Q: What surface does the binder cover on this thioredoxin-like fold domain-containing protein from Phaeodactylibacter?

The target sequence is MTNTEIRLFGLGCNLSRNLHANMQRAAKELGLEVSIEEVSDIQEMMDLGITAIPALQIGEQVVASGRVLEVEEIKSLLRI

The starting minibinder is SEEEYRRQARDWLRLLRAYFAAIRELIEEGSSAEELRRQLNNARAFVESFRRKFPDYVDDPEFIEIERELLELARRVEEAIRELAAAQ

Structure prediction before any mutation:
């Protein structure tokens, strides 16, 4: 499955930055160019059913909420 | 729907608490005064939106506690901003 949009939900604190770095590292290791949009708007979080931050959305799917995914976990989510 | 409406109210409250916790982390990390003010204003706006969207919950004990937590958070943000200015 090819994922074309990545959104990271949080306020830019340490956990959010760690998730962002892991996401960038995973994309780099797979040779993917990604654009990560950081979202801090609660209404957008509620629209997606997100109730814990940081959270990660790949494509249409929220793949993590309330935790920082490891690089290898993210690589698995980015593969077909 | 009626059950979904109540679930949404509880989810809003849970997310508001997570949002407050994230602001507290920004304080501890020494975030800029501009960022702290922006996020506090967002939190205030979201609490006001809750009152508007879920009027039956304005007397709910959990929401009353959220309102108290927001006042405390606001005091901590203002204190943090003053400390940043003094360190300059």
């Amino acid at each position: 499955m090819t994922n074309t949009e990545i959104r990271l939900f949080g306020l830019g604190c340490n956990l959010s930055r760690n998730l962002h770095a892991n996401m960038q590292r995973a994309a780099k290791e797979l040779g993917l160019e990604v654009s990560i949009e950081e979202v801090s708007d609660i209404q957008e979080m509620m629209d997606l059913g997100i109730t814990a931050i940081p959270a990660l959305q790949i494509g249409e799917q929220v793949v993590a909420s309330g935790r920082v995914l490891e690089v290898e976990e993210i690589k698995s989510l980015l593969r077909i | 729907s009626e059950e979904e409406y109540r679930r949404q109210a509880r989810d809003w409250l849970r997310l508001l608490r997570a949002y407050f916790a994230a602001i507290r982390e920004l304080i501890e990390e020494g975030s800029s005064a501009e960022e702290l003010r922006r996020q506090l204003n967002n939190a205030r706006a979201f609490v006001e939106s809750f009152r508007r969207k879920f009027p039956d919950y304005v007397d709910d004990p959990e929401f009353i506690e959220i309102e108290r937590e927001l006042l405390e958070l606001a005091r901590r943000v203002e204190e943090a901003i003053r400390e940043l200015a003094a360190a300059q």

A: It covers a largely hydrophobic patch, made of target loops around Leu11, Cys13 and Thr51 and a helix carrying Ile42, Met45 and Met46. The binder's first helix makes most of the contacts, with help from its second. All structures and binding outcomes here are computed, not measured.

Q: Take the starting binder as the template, the best design so far, in which each mutant's replacements are made. What happens with serine in place of Arg14 and tyrosine in place of Leu26?

A: Arg14 grazes target Thr51, while Leu26 rests on target Leu11 and Cys13. Predicted affinity falls. No reliable pose emerges, so neither replacement can be singled out.

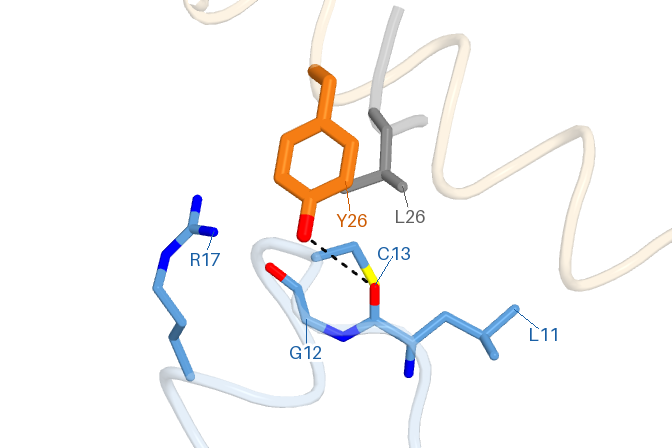
Tyrosine in place of Leu26 near target Leu11 and Cys13, with the old side chain gray, the new one orange and the target blue. In every panel, a dashed line is a polar contact in that particular model; the text follows the consensus of the predictions, so the two can differ.

Q: And lysine in place of Ala18, with tyrosine in place of Glu25?

A: Ala18 lightly touches target Thr51 and Ile53, and Glu25 lies against target Cys13. This mutant comes out behind in the prediction. Its placement is uncertain, though a long, charged lysine may fit poorly where alanine sat.

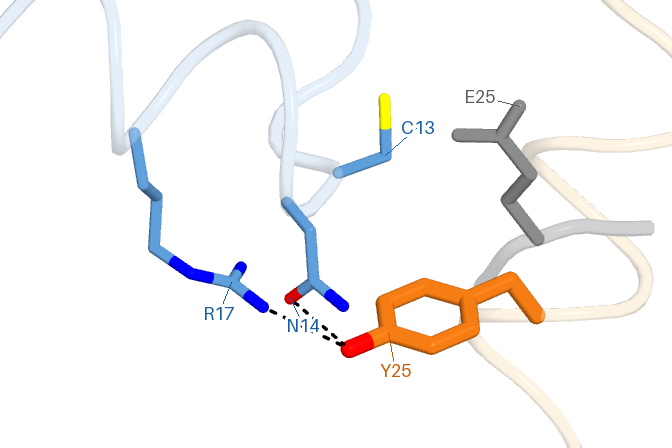
Tyrosine in place of Glu25, near target Cys13, Asn14 and Arg17.

Q: What about glutamate in place of Asp11, phenylalanine in place of Tyr19 and methionine in place of Leu26?

A: Asp11 contacts target Met46 and Thr51, and Leu26 covers target Leu11 and Cys13. Tyr19 packs against target Leu11 and Ile42 and hydrogen-bonds to the Ser40 backbone. Predicted binding is greatly reduced, with no dependable pose. Phenylalanine cannot make that bond, but the other replacements could matter as much.

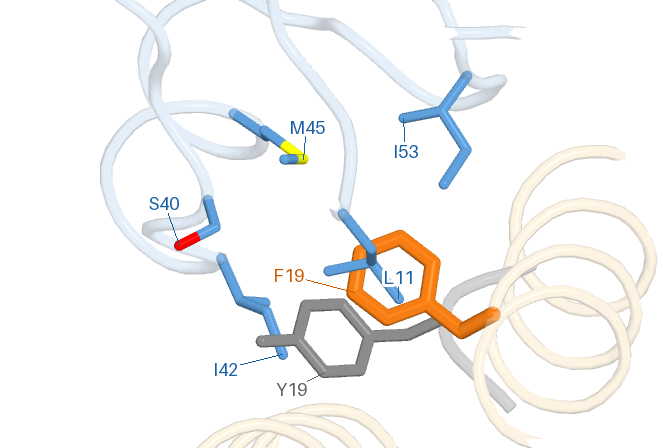
Phenylalanine in place of Tyr19, near target Leu11, Ser40 and Ile42.

Q: How does serine in place of Ala18 fare, with alanine in place of Phe46?

A: Ala18 only brushes target Thr51 and Ile53, while Phe46, on the second helix, leans on target Asp41 and Ile42. Predicted affinity rises sharply, and this mutant becomes the template.

Ser18 packs against target Ala52 and hydrogen-bonds to the Ile53 backbone, while Ala46 still touches target Ile42. Binder Leu15 gains contact with target Ile50 and a backbone-to-backbone hydrogen bond with target Thr51, and binder Ala22 reaches target Ile53. Binder Tyr19 loses its bond to target Ser40, and Glu29 one to the target's Asn14 side chain. Removing the ring may let the binder settle against the loop that serine grips, but the credit belongs to the pair.

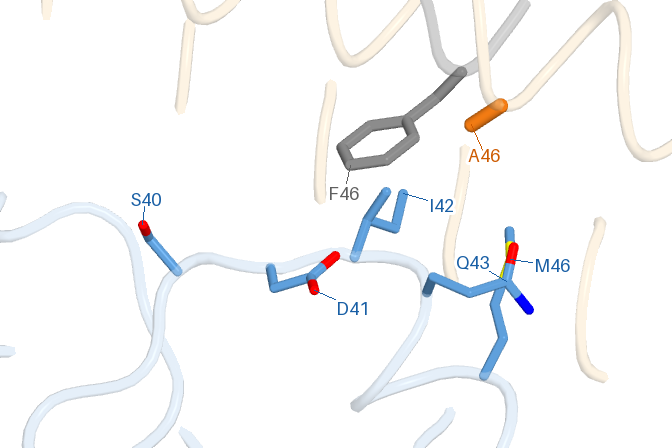
Alanine in place of Phe46, near target Asp41 and Ile42.

Q: What does phenylalanine in place of Ala22 do?

A: Ala22 sits against target Leu11 and Ile53. The replacement is predicted to diminish binding greatly. The ring contacts target Leu11 and Ser40, the pose shifts, and binder Leu15 loses target Met46, Ile50 and its bond to Thr51. There seems to be room here only for a small side chain.

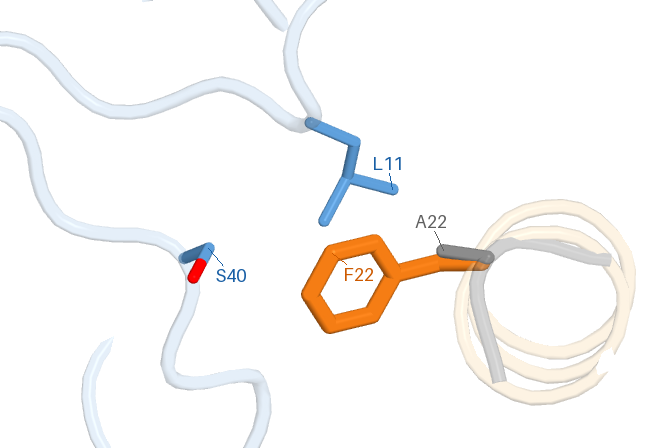
Phenylalanine in place of Ala22, near target Leu11 and Ser40, with the old binder laid onto the new pose.

Q: And glutamine in place of Glu29, plus alanine in place of Lys53?

A: Glu29 touches target Cys13 and Asn14, hydrogen-bonds to the Asn14 backbone and forms a salt bridge with target Arg17. Lys53 has no lasting target contact. Predicted binding is reduced. Gln29 hydrogen-bonds to target Arg17 and the Gly12 backbone, and Ala53 stays clear. Losing the charge pairing and the hold on Asn14 is a plausible cause.

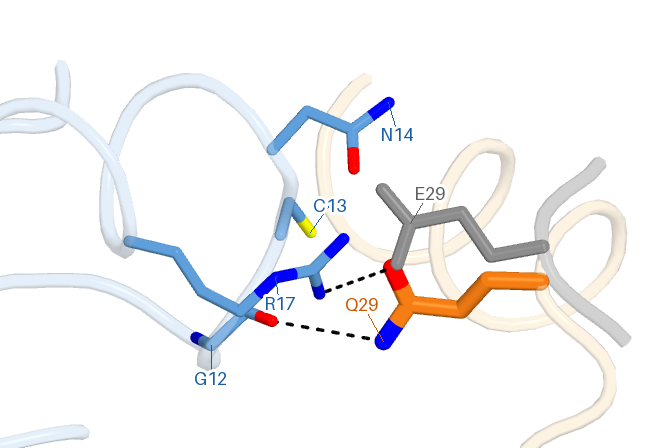
Glutamine in place of Glu29, near target Gly12, Asn14 and Arg17.

Q: What follows from leucine in place of Tyr19 and arginine in place of Ala22?

A: Both template residues touch target Leu11, with Tyr19 also on target Ile42 and Ala22 on target Ile53. The mutant comes out far behind in the prediction and has no trustworthy pose. Arginine probably overfills the space that phenylalanine strained, and losing the Tyr19 ring may add to the cost.

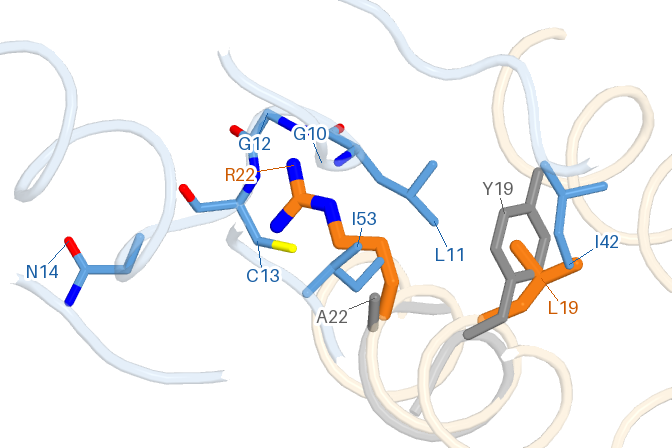
Leucine in place of Tyr19 and arginine in place of Ala22, laid onto the earlier pose near target Leu11, Ile42 and Ile53.

Q: How about asparagine in place of Ser18 and leucine in place of Ala46?

A: Ser18 holds target Ala52 and the Ile53 backbone, and Ala46 meets target Ile42. Predicted affinity falls steeply. No convincing pose remains, but both side chains grow, so crowding is a reasonable guess.

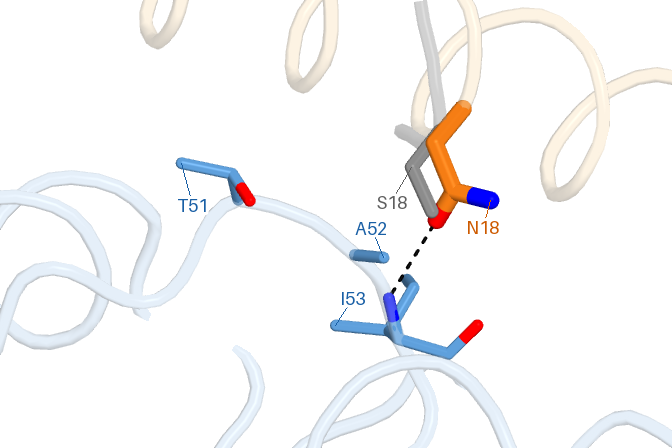
Asparagine in place of Ser18, near target Thr51, Ala52 and Ile53.

Q: And histidine in place of Trp12 by itself?

A: Trp12 lies against target Met46. Predicted binding is essentially unchanged, and the template stays. Histidine keeps that contact, so a smaller ring appears sufficient.

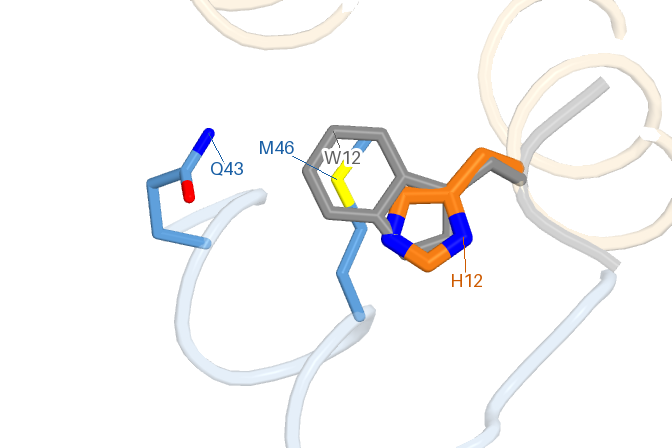
Histidine in place of Trp12, near target Gln43 and Met46.

Q: What about methionine in place of Leu15, alanine in place of Ile23 and phenylalanine in place of Leu26?

A: Binder Leu15 nestles among target Ile42, Met45, Met46, Ile50 and Thr51, bonding to the Thr51 backbone. Ile23 grazes target Leu11, and Leu26 covers target Leu11 and Cys13. Together the replacements are predicted to diminish binding.

Met15 trades target Met46, Ile50 and the backbone bond for Ala52 and Ile53. Ala23 has no steady contact, and Phe26 moves from target Leu11 to Gly12 while keeping Cys13. Binder Tyr19 gains hydrogen bonds, but Ser18 loses its grip on target Ala52 and Ile53. Loosening that loop may be what costs most.

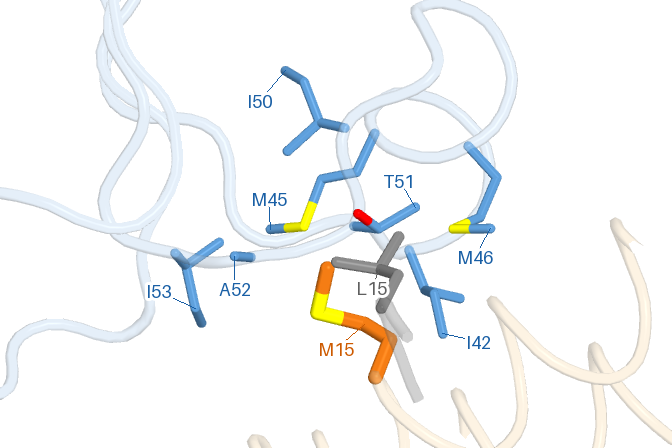
Methionine in place of Leu15, near target Ile42, Met45, Met46 and Thr51.

Q: And leucine in place of Glu25, with aspartate in place of Glu29?

A: Both glutamates touch target Cys13, and Glu29 also engages target Asn14 and Arg17. Predicted affinity falls. Leu25 contacts target Cys13 and the target's Leu15. Asp29 keeps the hydrogen bond and salt bridge but no longer packs against Cys13 or Asn14, so its shorter reach may be responsible.

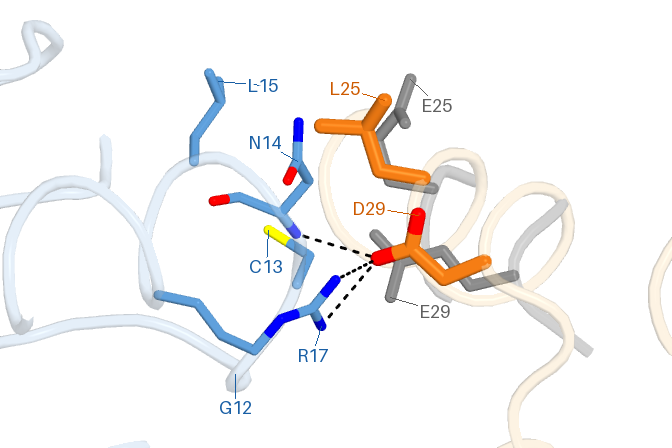
Leucine in place of Glu25 and aspartate in place of Glu29, near target Cys13, Asn14 and Arg17.

Q: What happens with histidine in place of Trp12, serine in place of Glu25 and arginine in place of Ser49?

A: Trp12 touches target Met46, Glu25 touches target Cys13, and Ser49 makes no steady contact. Predicted binding is improved, and all these replacements enter the template. His12 and Ser25 keep the old contacts, while Arg49 reaches from the second helix to hydrogen-bond with target Gln43. Histidine alone made little difference, so the gain probably comes from that bond, from Ser25, or both.

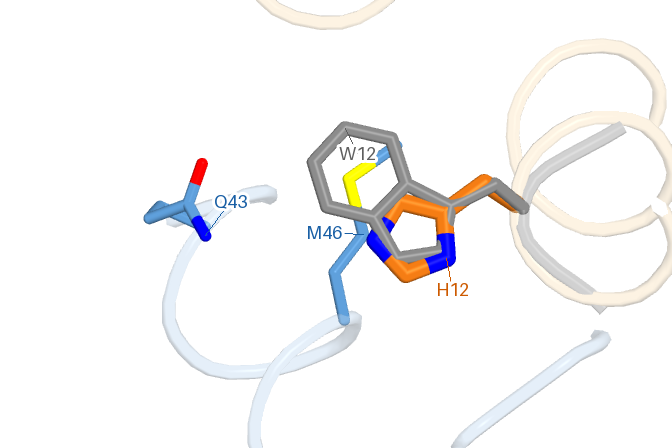
Histidine in place of Trp12, beside target Gln43 and Met46.

Q: And phenylalanine in place of Tyr19, with lysine in place of Arg49?

A: Tyr19 packs against target Leu11 and Ile42, and Arg49 bonds to target Gln43. The mutant comes out about level in the prediction, so the template is retained. Phe19 keeps the same packing, and Lys49 both bonds to and lies against Gln43. In this template, the ring seems to matter more than its hydroxyl.

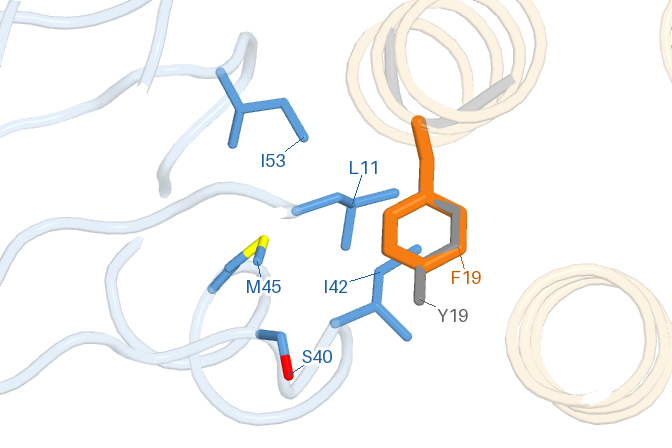
Phenylalanine in place of Tyr19, near target Leu11 and Ile42.

Q: How do asparagine in place of Ser25 and isoleucine in place of Leu26 fare?

A: Ser25 rests on target Cys13, and Leu26 on target Leu11 and Cys13. Predicted binding is greatly reduced. Both new side chains only skim those partners. Isoleucine branches closer to the backbone than leucine and may fit this loop less well, though asparagine could share the blame.

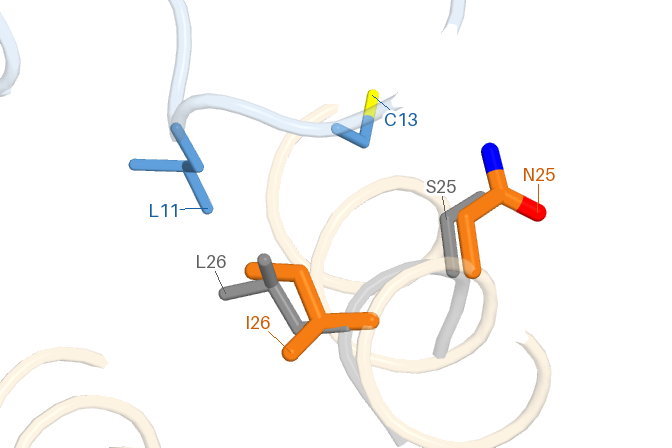
Asparagine in place of Ser25 and isoleucine in place of Leu26, near target Leu11 and Cys13.

Q: What about proline in place of Asp11?

A: Asp11 packs against target Thr51. This mutant comes out behind in the prediction. Proline hardly touches Thr51 and, lacking a backbone hydrogen to donate, may also distort the first helix.

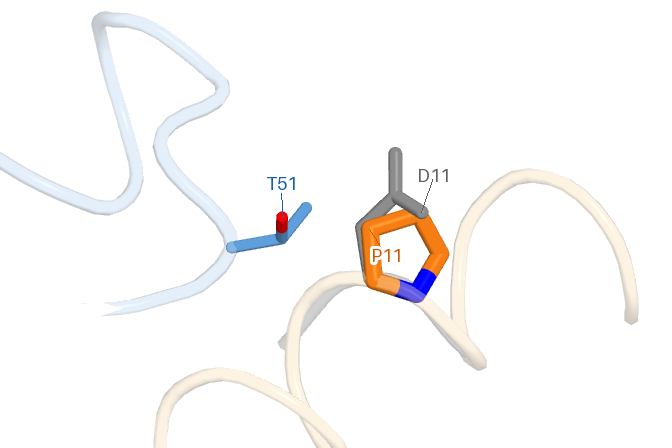
Proline in place of Asp11, near target Thr51.

Q: And asparagine in place of Tyr19, valine in place of Ile23 and proline in place of Glu29?

A: Tyr19 covers target Leu11 and Ile42, Ile23 brushes target Leu11, and Glu29 engages target Cys13, Asn14 and Arg17. Predicted affinity falls a long way, leaving no credible pose. A small polar residue is probably poor cover for those hydrophobic side chains, and proline removes the charge at position 29.

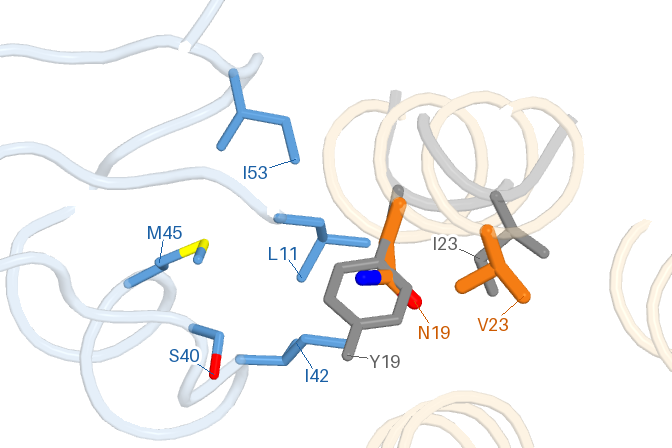
Asparagine in place of Tyr19 and valine in place of Ile23, near target Leu11 and Ile42.

Q: What of proline in place of Tyr19, valine in place of Ile23 and aspartate in place of Glu29?

A: Tyr19 and Ile23 again start at target Leu11, with Tyr19 also on target Ile42, and Glu29 is paired with target Arg17. The combination is predicted to diminish binding severely. The pose is unresolved, but proline both removes the ring and is likely to kink the helix.

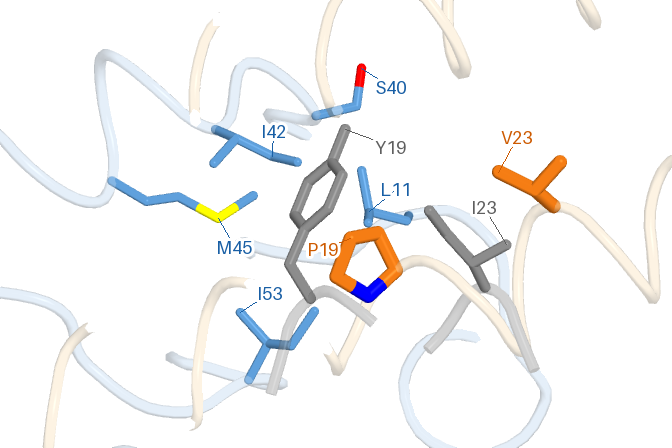
Proline in place of Tyr19 and valine in place of Ile23, near target Leu11 and Ile42.

Q: And tyrosine in place of Gln39?

A: Gln39, on the second helix, touches target Leu11. The replacement is predicted to boost binding and joins the template. Tyr39 packs against target Leu11 and Ser40, binder Tyr19 regains its bond to the Ser40 backbone, and binder Arg49 now also packs against target Gln43. Fuller coverage around Leu11 apparently outweighs the loss of the salt bridge between binder Glu29 and target Arg17.

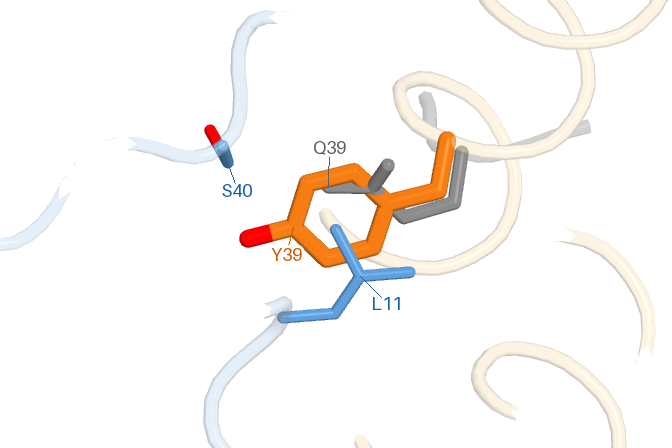
Tyrosine in place of Gln39, near target Leu11 and Ser40.

Q: Which design is best overall?

A: That last mutant, which is far ahead of the start in predicted binding and has a confidently modelled interface. It carries forward His12, Ser18, Ser25, Tyr39, Ala46 and Arg49.

Its sequence is SEEEYRRQARDHLRLLRSYFAAIRSLIEEGSSAEELRRYLNNARAAVERFRRKFPDYVDDPEFIEIERELLELARRVEEAIRELAAAQ

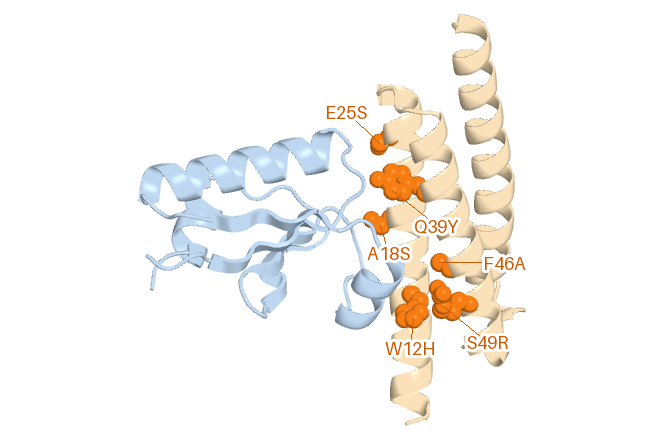
The final complex, with the target pale blue, the binder pale orange and side chains that differ from the start as orange spheres.

Q: What does this target want from a binder?

A: The predictions favor a close hydrophobic fit. Binder Leu15 fills the patch around target Ile42, Met45 and Met46, an aromatic ring at binder position 19 spans target Leu11 and Ile42, and binder Leu26 and Tyr39 add cover for Leu11. Small side chains are favored at binder positions 18, 22 and 46, with Ser18 bonding to the target's Ile53 backbone.

At the edges, they favor binder Glu29 against target Cys13 and Asn14, and arginine or lysine at position 49 reaching target Gln43. Binder position 12 accepts histidine or tryptophan, and 25 accepts serine. They argue against bulk at the small positions, proline in the first helix, and losing the ring at 19. Much of this rests on combined replacements, and the clearest single lessons are to keep position 22 small and to prefer tyrosine over glutamine at 39.